How does a binder grip a helix that is partly polar and partly greasy? This site on a MazF family transcriptional regulator from Eubacteriales sets serine, glutamine, glutamate and asparagine alongside valine, methionine and tyrosine. Covering the nonpolar groups is generally favorable, but covering their polar neighbors strips away water whose hydrogen bonds need replacing.

The target sequence is: MPERRDIYTAIIYYRGQSGASKLRPVVILNELENNIVTIAEITSVPPKKNPGFYDKFKEEIVNWEKCGLAEPSWVKCFKENTHNINIGRLHDKIGVMDSQDFENAVMNMYYNN

The binder is a nanobody, and its starting sequence is: EVQLVESGGGLVKPGGSLRLSCAASGFTISGYFLAWFRQAPGKEREFVSAIGSEGNTKYVDSVKGRFTISRDNAKNSLYLQMNSLRAEDTAVYYCAAISHFLLPHSNIQYWGQGTLVTVSS

Residues are numbered sequentially along each chain, without an antibody numbering scheme. All structures and outcomes here are computed predictions, plausible but untested by experiment. Each variant adds a mutation to the best design so far and is compared with it, and only improvements carry forward.

Mutating asparagine 56 to leucine, in the binder's CDR2 loop, makes predicted binding far weaker. Asn56 hydrogen bonds to the target's Asn104 and rests against its Met107, whereas the variant has no reliable docked position. Leucine is similar in size, so the missing polar amide is a likely cause.

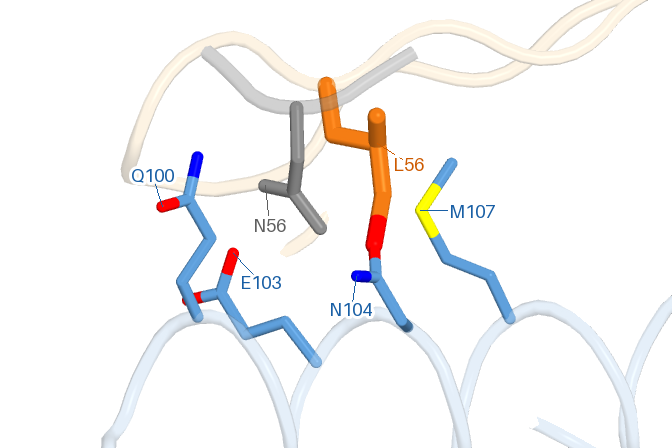
Asparagine 56 (gray) to leucine (orange), with target Gln100, Glu103, Asn104 and Met107 in blue. Only one of the repeated predictions is pictured each time, with dashes for its possible hydrogen bonds; the text goes by what most predictions agree on, which may be fewer bonds.

Changing serine 53 to lysine, also in CDR2, gives a poorer predicted binder. Serine hydrogen bonds to target Glu103 through both backbone and side chain. Lysine offers a complementary charge, yet the binder's placement becomes uncertain, perhaps because the long side chain does not fit.

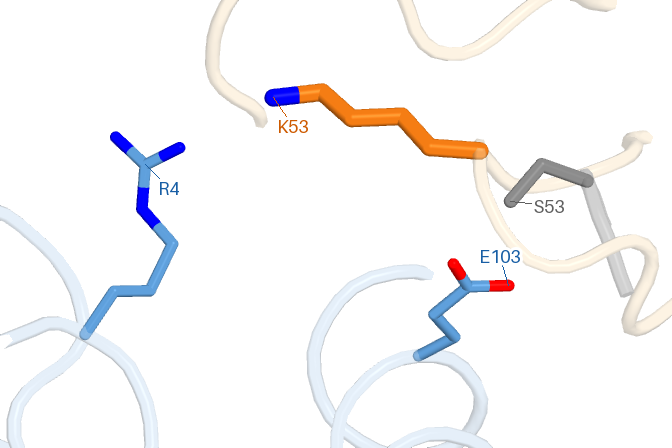
Serine 53 to lysine, with target Arg4 and Glu103.

In CDR3, phenylalanine 101 to threonine leaves predicted binding about the same. Both side chains only graze the target's Arg4 and Asn30, so the ring seems to contribute little.

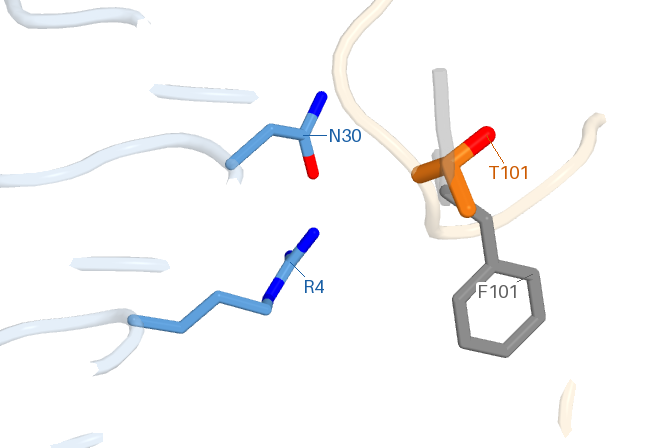
Phenylalanine 101 to threonine, beside target Arg4 and Asn30.

The leucine 103 to asparagine variant performs about equally in silico. Leucine lies against target Val106 and Tyr110 and makes a backbone hydrogen bond to Asn30, while asparagine merely brushes Asn30 and Tyr110. The contacts do not explain why this loss is tolerated.

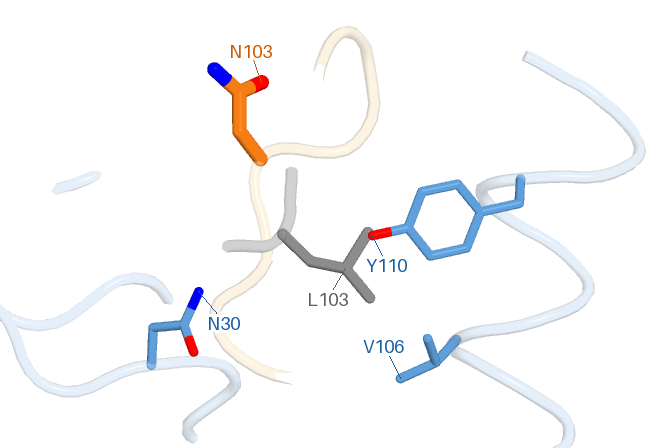
Leucine 103 to asparagine, with target Asn30, Val106 and Tyr110.

Back in CDR2, glutamate 54 to leucine strengthens predicted binding. Glutamate hydrogen bonds to target Ser99 but puts a negative charge beside the target's Glu103. Leucine keeps the backbone hydrogen bond to Glu103 and nestles against Ser99, Gln100 and Glu103, probably relieving repulsion while fitting the surface. Elsewhere, binder Pro104 gains contact with target Met109. Leu54 carries forward.

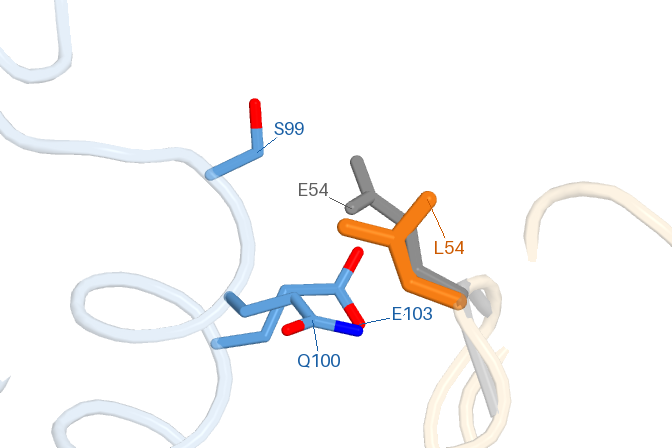
Glutamate 54 to leucine, with target Ser99, Gln100 and Glu103.

Mutating proline 104 to alanine in CDR3 is expected to hurt. Proline sits against target Met109, but alanine finds no lasting contact. The binder shifts, and its His100 loses a backbone hydrogen bond to target Arg4. Proline's rigid ring may both touch the target and shape the loop.

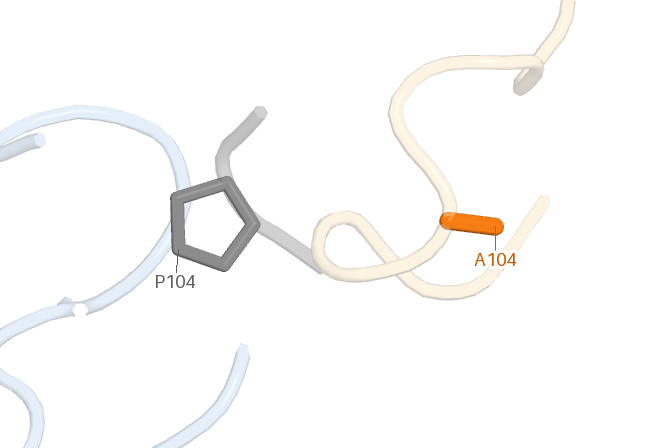
Proline 104 to alanine, with the earlier binder superimposed on the new pose.

With glycine 52 to tyrosine in CDR2, the design underperforms badly in silico. Glycine lightly touches target Glu103 and Met107, and with tyrosine no convincing complex emerges. There may be no room for a side chain so near the helix.

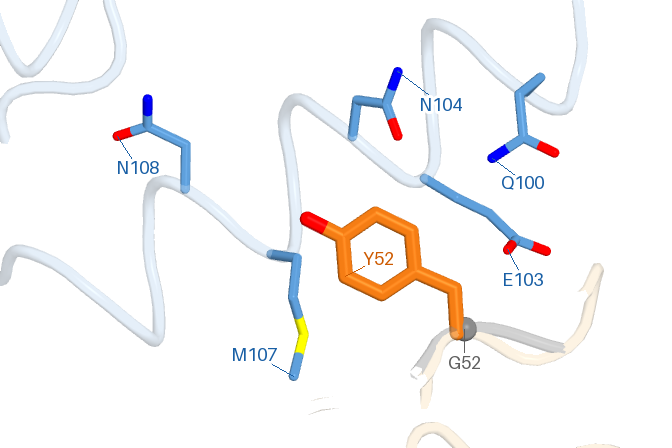
Glycine 52 to tyrosine, with target Gln100, Glu103, Asn104, Met107 and Asn108.

Changing leucine 54 to arginine yields a far poorer predicted binder. Leucine's fit against target Ser99, Gln100 and Glu103 gives way to an uncertain docking. If charge alone governed this position, arginine should suit the neighboring glutamate, so size and shape probably matter too.

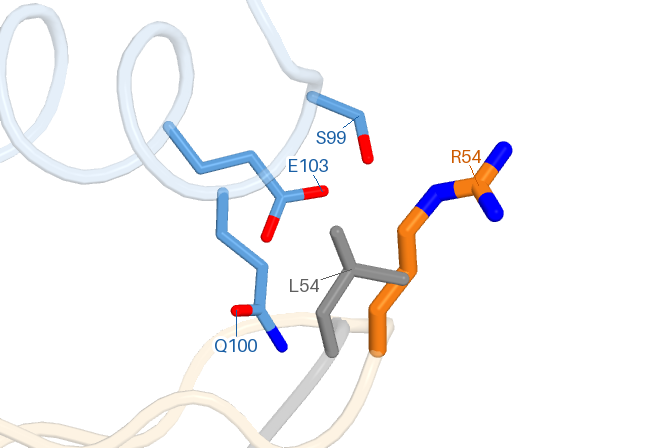
Leucine 54 to arginine, near target Ser99, Gln100 and Glu103.

Alanine 50 to valine, in CDR2, makes little difference to predicted binding. Valine presses on target Met107, which alanine only skims. Binder Tyr59, Leu103 and Ser106 gain contacts along the helix, while binder Lys58 loses its contact with target Tyr111. These changes may offset one another, and Ala50 stays.

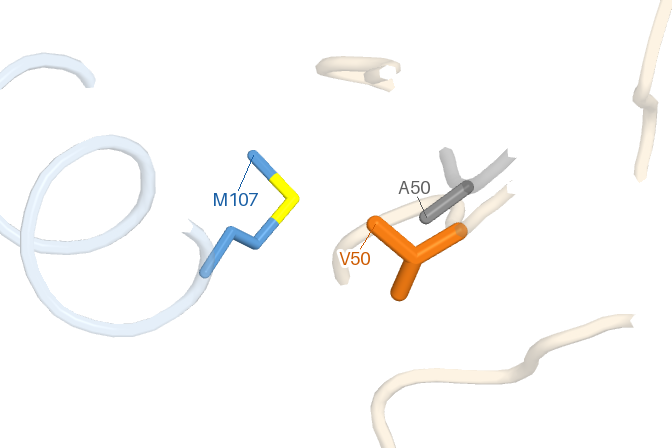
Alanine 50 to valine, beside target Met107.

Mutating asparagine 56 to glutamine sharply weakens predicted binding. Asparagine leans on target Asn104 and hydrogen bonds to it, while glutamine leaves the binder without a dependable placement. The amide survives but sits one carbon farther out. Together with the leucine result, this suggests that both reach and polarity matter.

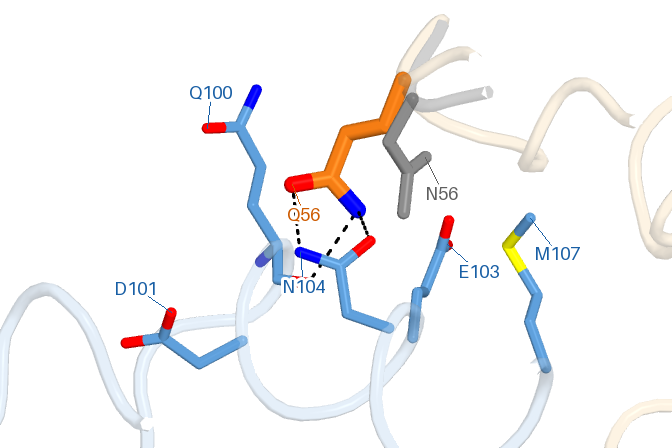
Asparagine 56 to glutamine, with target Gln100, Asp101, Glu103, Asn104 and Met107.

The serine 53 to valine variant far outperforms the best design so far in silico. Valine gives up the side-chain hydrogen bond to target Glu103 but keeps the backbone one. Binder Asn56 switches its hydrogen bond from target Asn104 to Glu103, and binder Ala35 and Ala50 meet target Tyr111 as Lys58 leaves it. Compact, branched valine may settle the loop in a way that serine and lysine cannot. Val53 is kept.

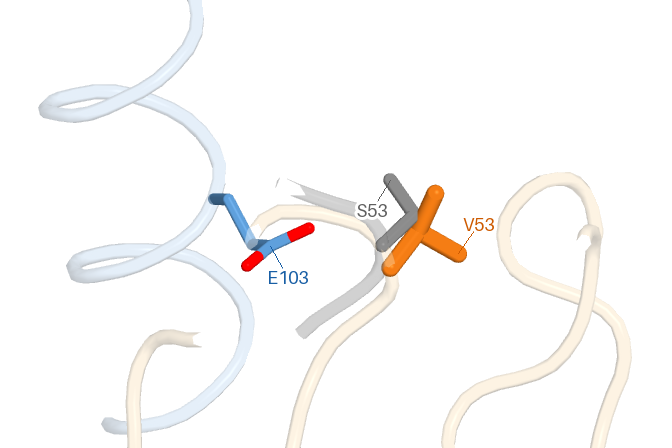
Serine 53 to valine, beside target Glu103.

Changing phenylalanine 101 to arginine produces a better predicted binder. Phenylalanine by now makes a backbone hydrogen bond to target Arg4, and arginine makes one to Asn30 instead. Binder Leu103 moves from target Val106 and Tyr110 to Asn30, while binder Pro104 and His105 reach target Leu29 and Lys79, respectively. This rearrangement of CDR3 may outweigh the cost of a positive charge near Arg4. Arg101 joins the design.

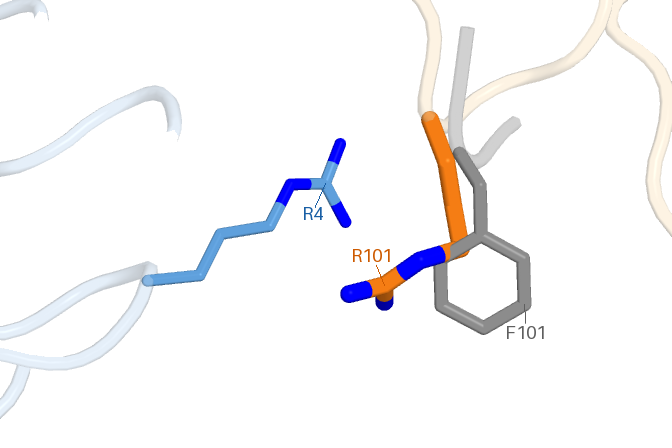
Phenylalanine 101 to arginine, beside target Arg4.

In CDR1, phenylalanine 33 to valine weakens predicted binding. The ring spans target Glu103, Val106, Met107, Tyr110 and Tyr111, whereas valine reaches only Met107 and Tyr110. Binder Ala35 and Phe37 also lose touch with Tyr111, although Lys58 regains it. Being hydrophobic is apparently insufficient without the ring's breadth.

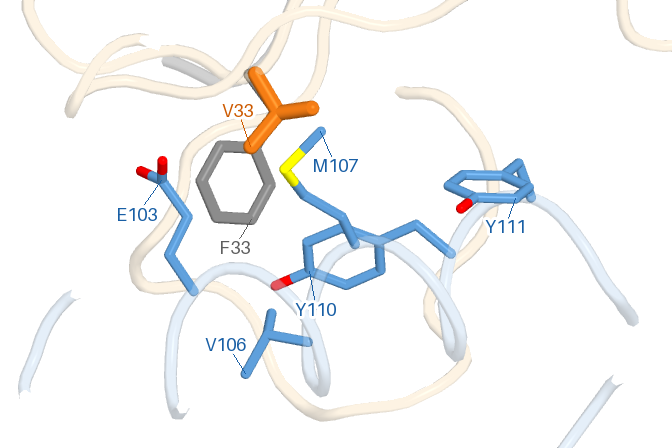
Phenylalanine 33 to valine, with target Glu103, Val106, Met107, Tyr110 and Tyr111.

Arginine 101 to aspartate underperforms in silico. A negative charge might be expected to attract target Arg4, but aspartate scarcely reaches it, and the backbone hydrogen bond to target Asn30 disappears. Despite some new contacts elsewhere, binder Phe33 also loses target Val106 and Tyr110. How the loop sits seems to matter more than simple charge pairing.

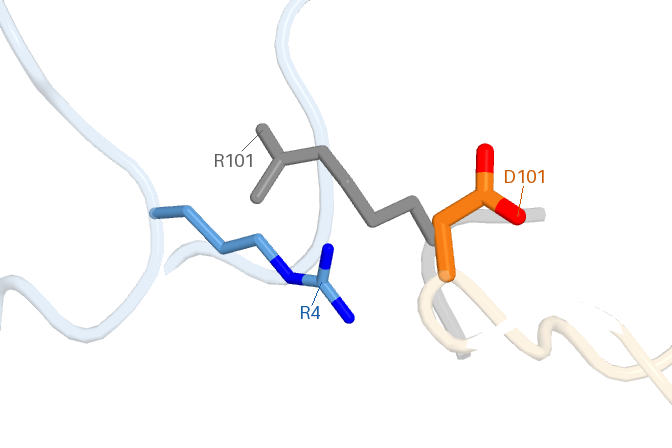
Arginine 101 to aspartate, beside target Arg4.

Mutating leucine 54 to tyrosine is expected to hurt greatly. Tyrosine retains leucine's contacts with target Ser99, Gln100 and Glu103 and adds a backbone hydrogen bond to Gln100. Other hydrogen bonds appear too, but binder Phe33 and Leu102 lose their hold on target Tyr110, and binder Leu103 comes off target Asn30. Accommodating the larger ring may disturb the rest of the interface.

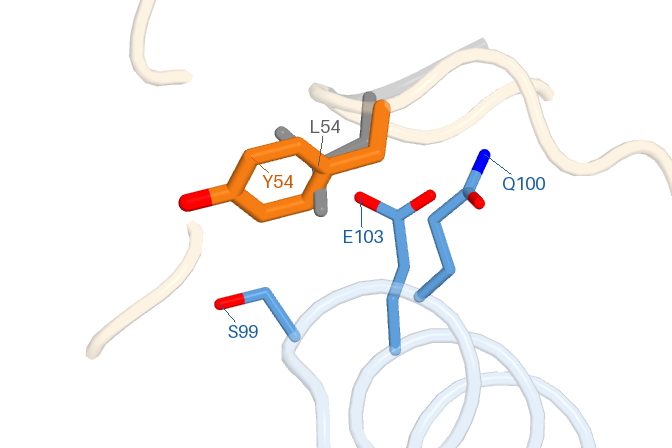
Leucine 54 to tyrosine, with target Ser99, Gln100 and Glu103.

With glycine 52 to arginine, predicted binding is far weaker. Glycine's glancing contact with target Glu103 and Met107 is replaced by no well-defined complex. Even a flexible side chain with a complementary charge appears too bulky here.

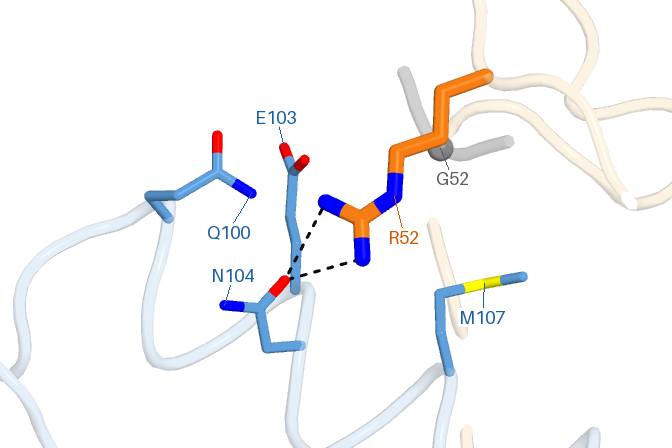
Glycine 52 to arginine, with target Gln100, Glu103, Asn104 and Met107.

Changing glycine 52 to valine gives a much poorer predicted binder. Where glycine sits lightly by target Glu103 and Met107, even this modest side chain leaves the docking unresolved. Taken with tyrosine and arginine, it points to very tight space or a backbone shape that favors glycine.

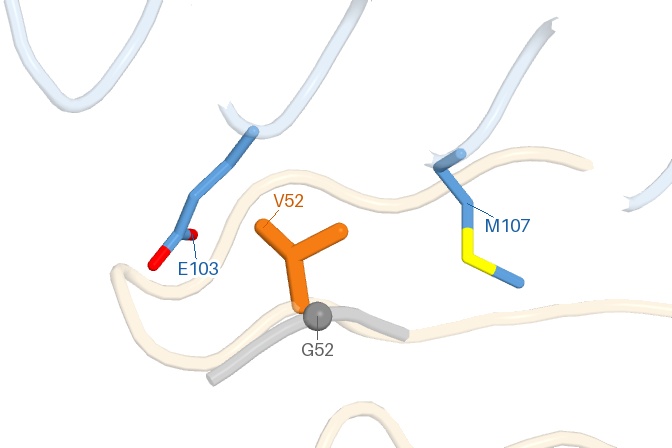
Glycine 52 to valine, beside target Glu103 and Met107.

The best design overall combines serine 53 to valine, glutamate 54 to leucine and phenylalanine 101 to arginine. It far outperforms the starting design in silico, and its interface is modelled with confidence.

Its sequence is: EVQLVESGGGLVKPGGSLRLSCAASGFTISGYFLAWFRQAPGKEREFVSAIGVLGNTKYVDSVKGRFTISRDNAKNSLYLQMNSLRAEDTAVYYCAAISHRLLPHSNIQYWGQGTLVTVSS

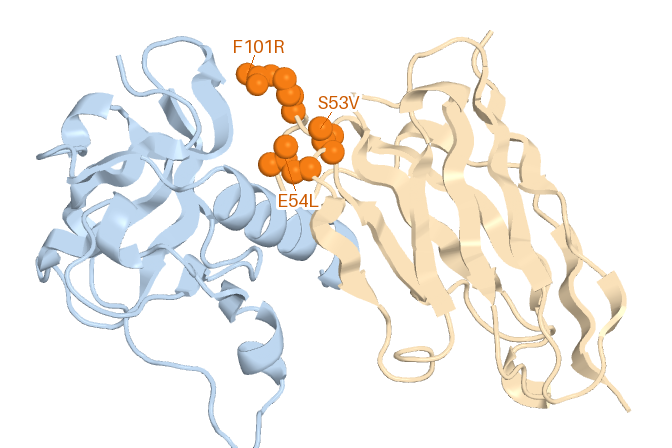
The final complex, with the target in pale blue, the binder in pale orange and side chains that differ from the start as orange spheres.

Against this target, the predictions favor a closely fitted CDR2 at the polar end of the helix, around target Glu103. That means glycine at binder position 52, compact valine at 53, medium-sized nonpolar leucine at 54 and asparagine's short amide at 56. Val53 and Leu54 make backbone hydrogen bonds to Glu103, and Asn56 bonds to both Gln100 and Glu103. At the helix's greasier end, the predictions favor a broad ring at binder position 33, with Ala35, Phe37, Phe47 and Ala50 gathered around target Tyr111. Binder Lys58 adds a salt bridge to target Glu59, though no variant tests its worth.

In CDR3, the predictions favor proline at 104, against target Leu29, Thr38 and Met109, and arginine at 101, near target Asn30, while binder position 103 appears more forgiving. They argue against adding a side chain at 52, placing lysine at 53, putting a charge or a large ring at 54, lengthening or removing the amide at 56, and shrinking 33 or 104. They also caution against choosing a residue simply because the target has an opposite charge nearby.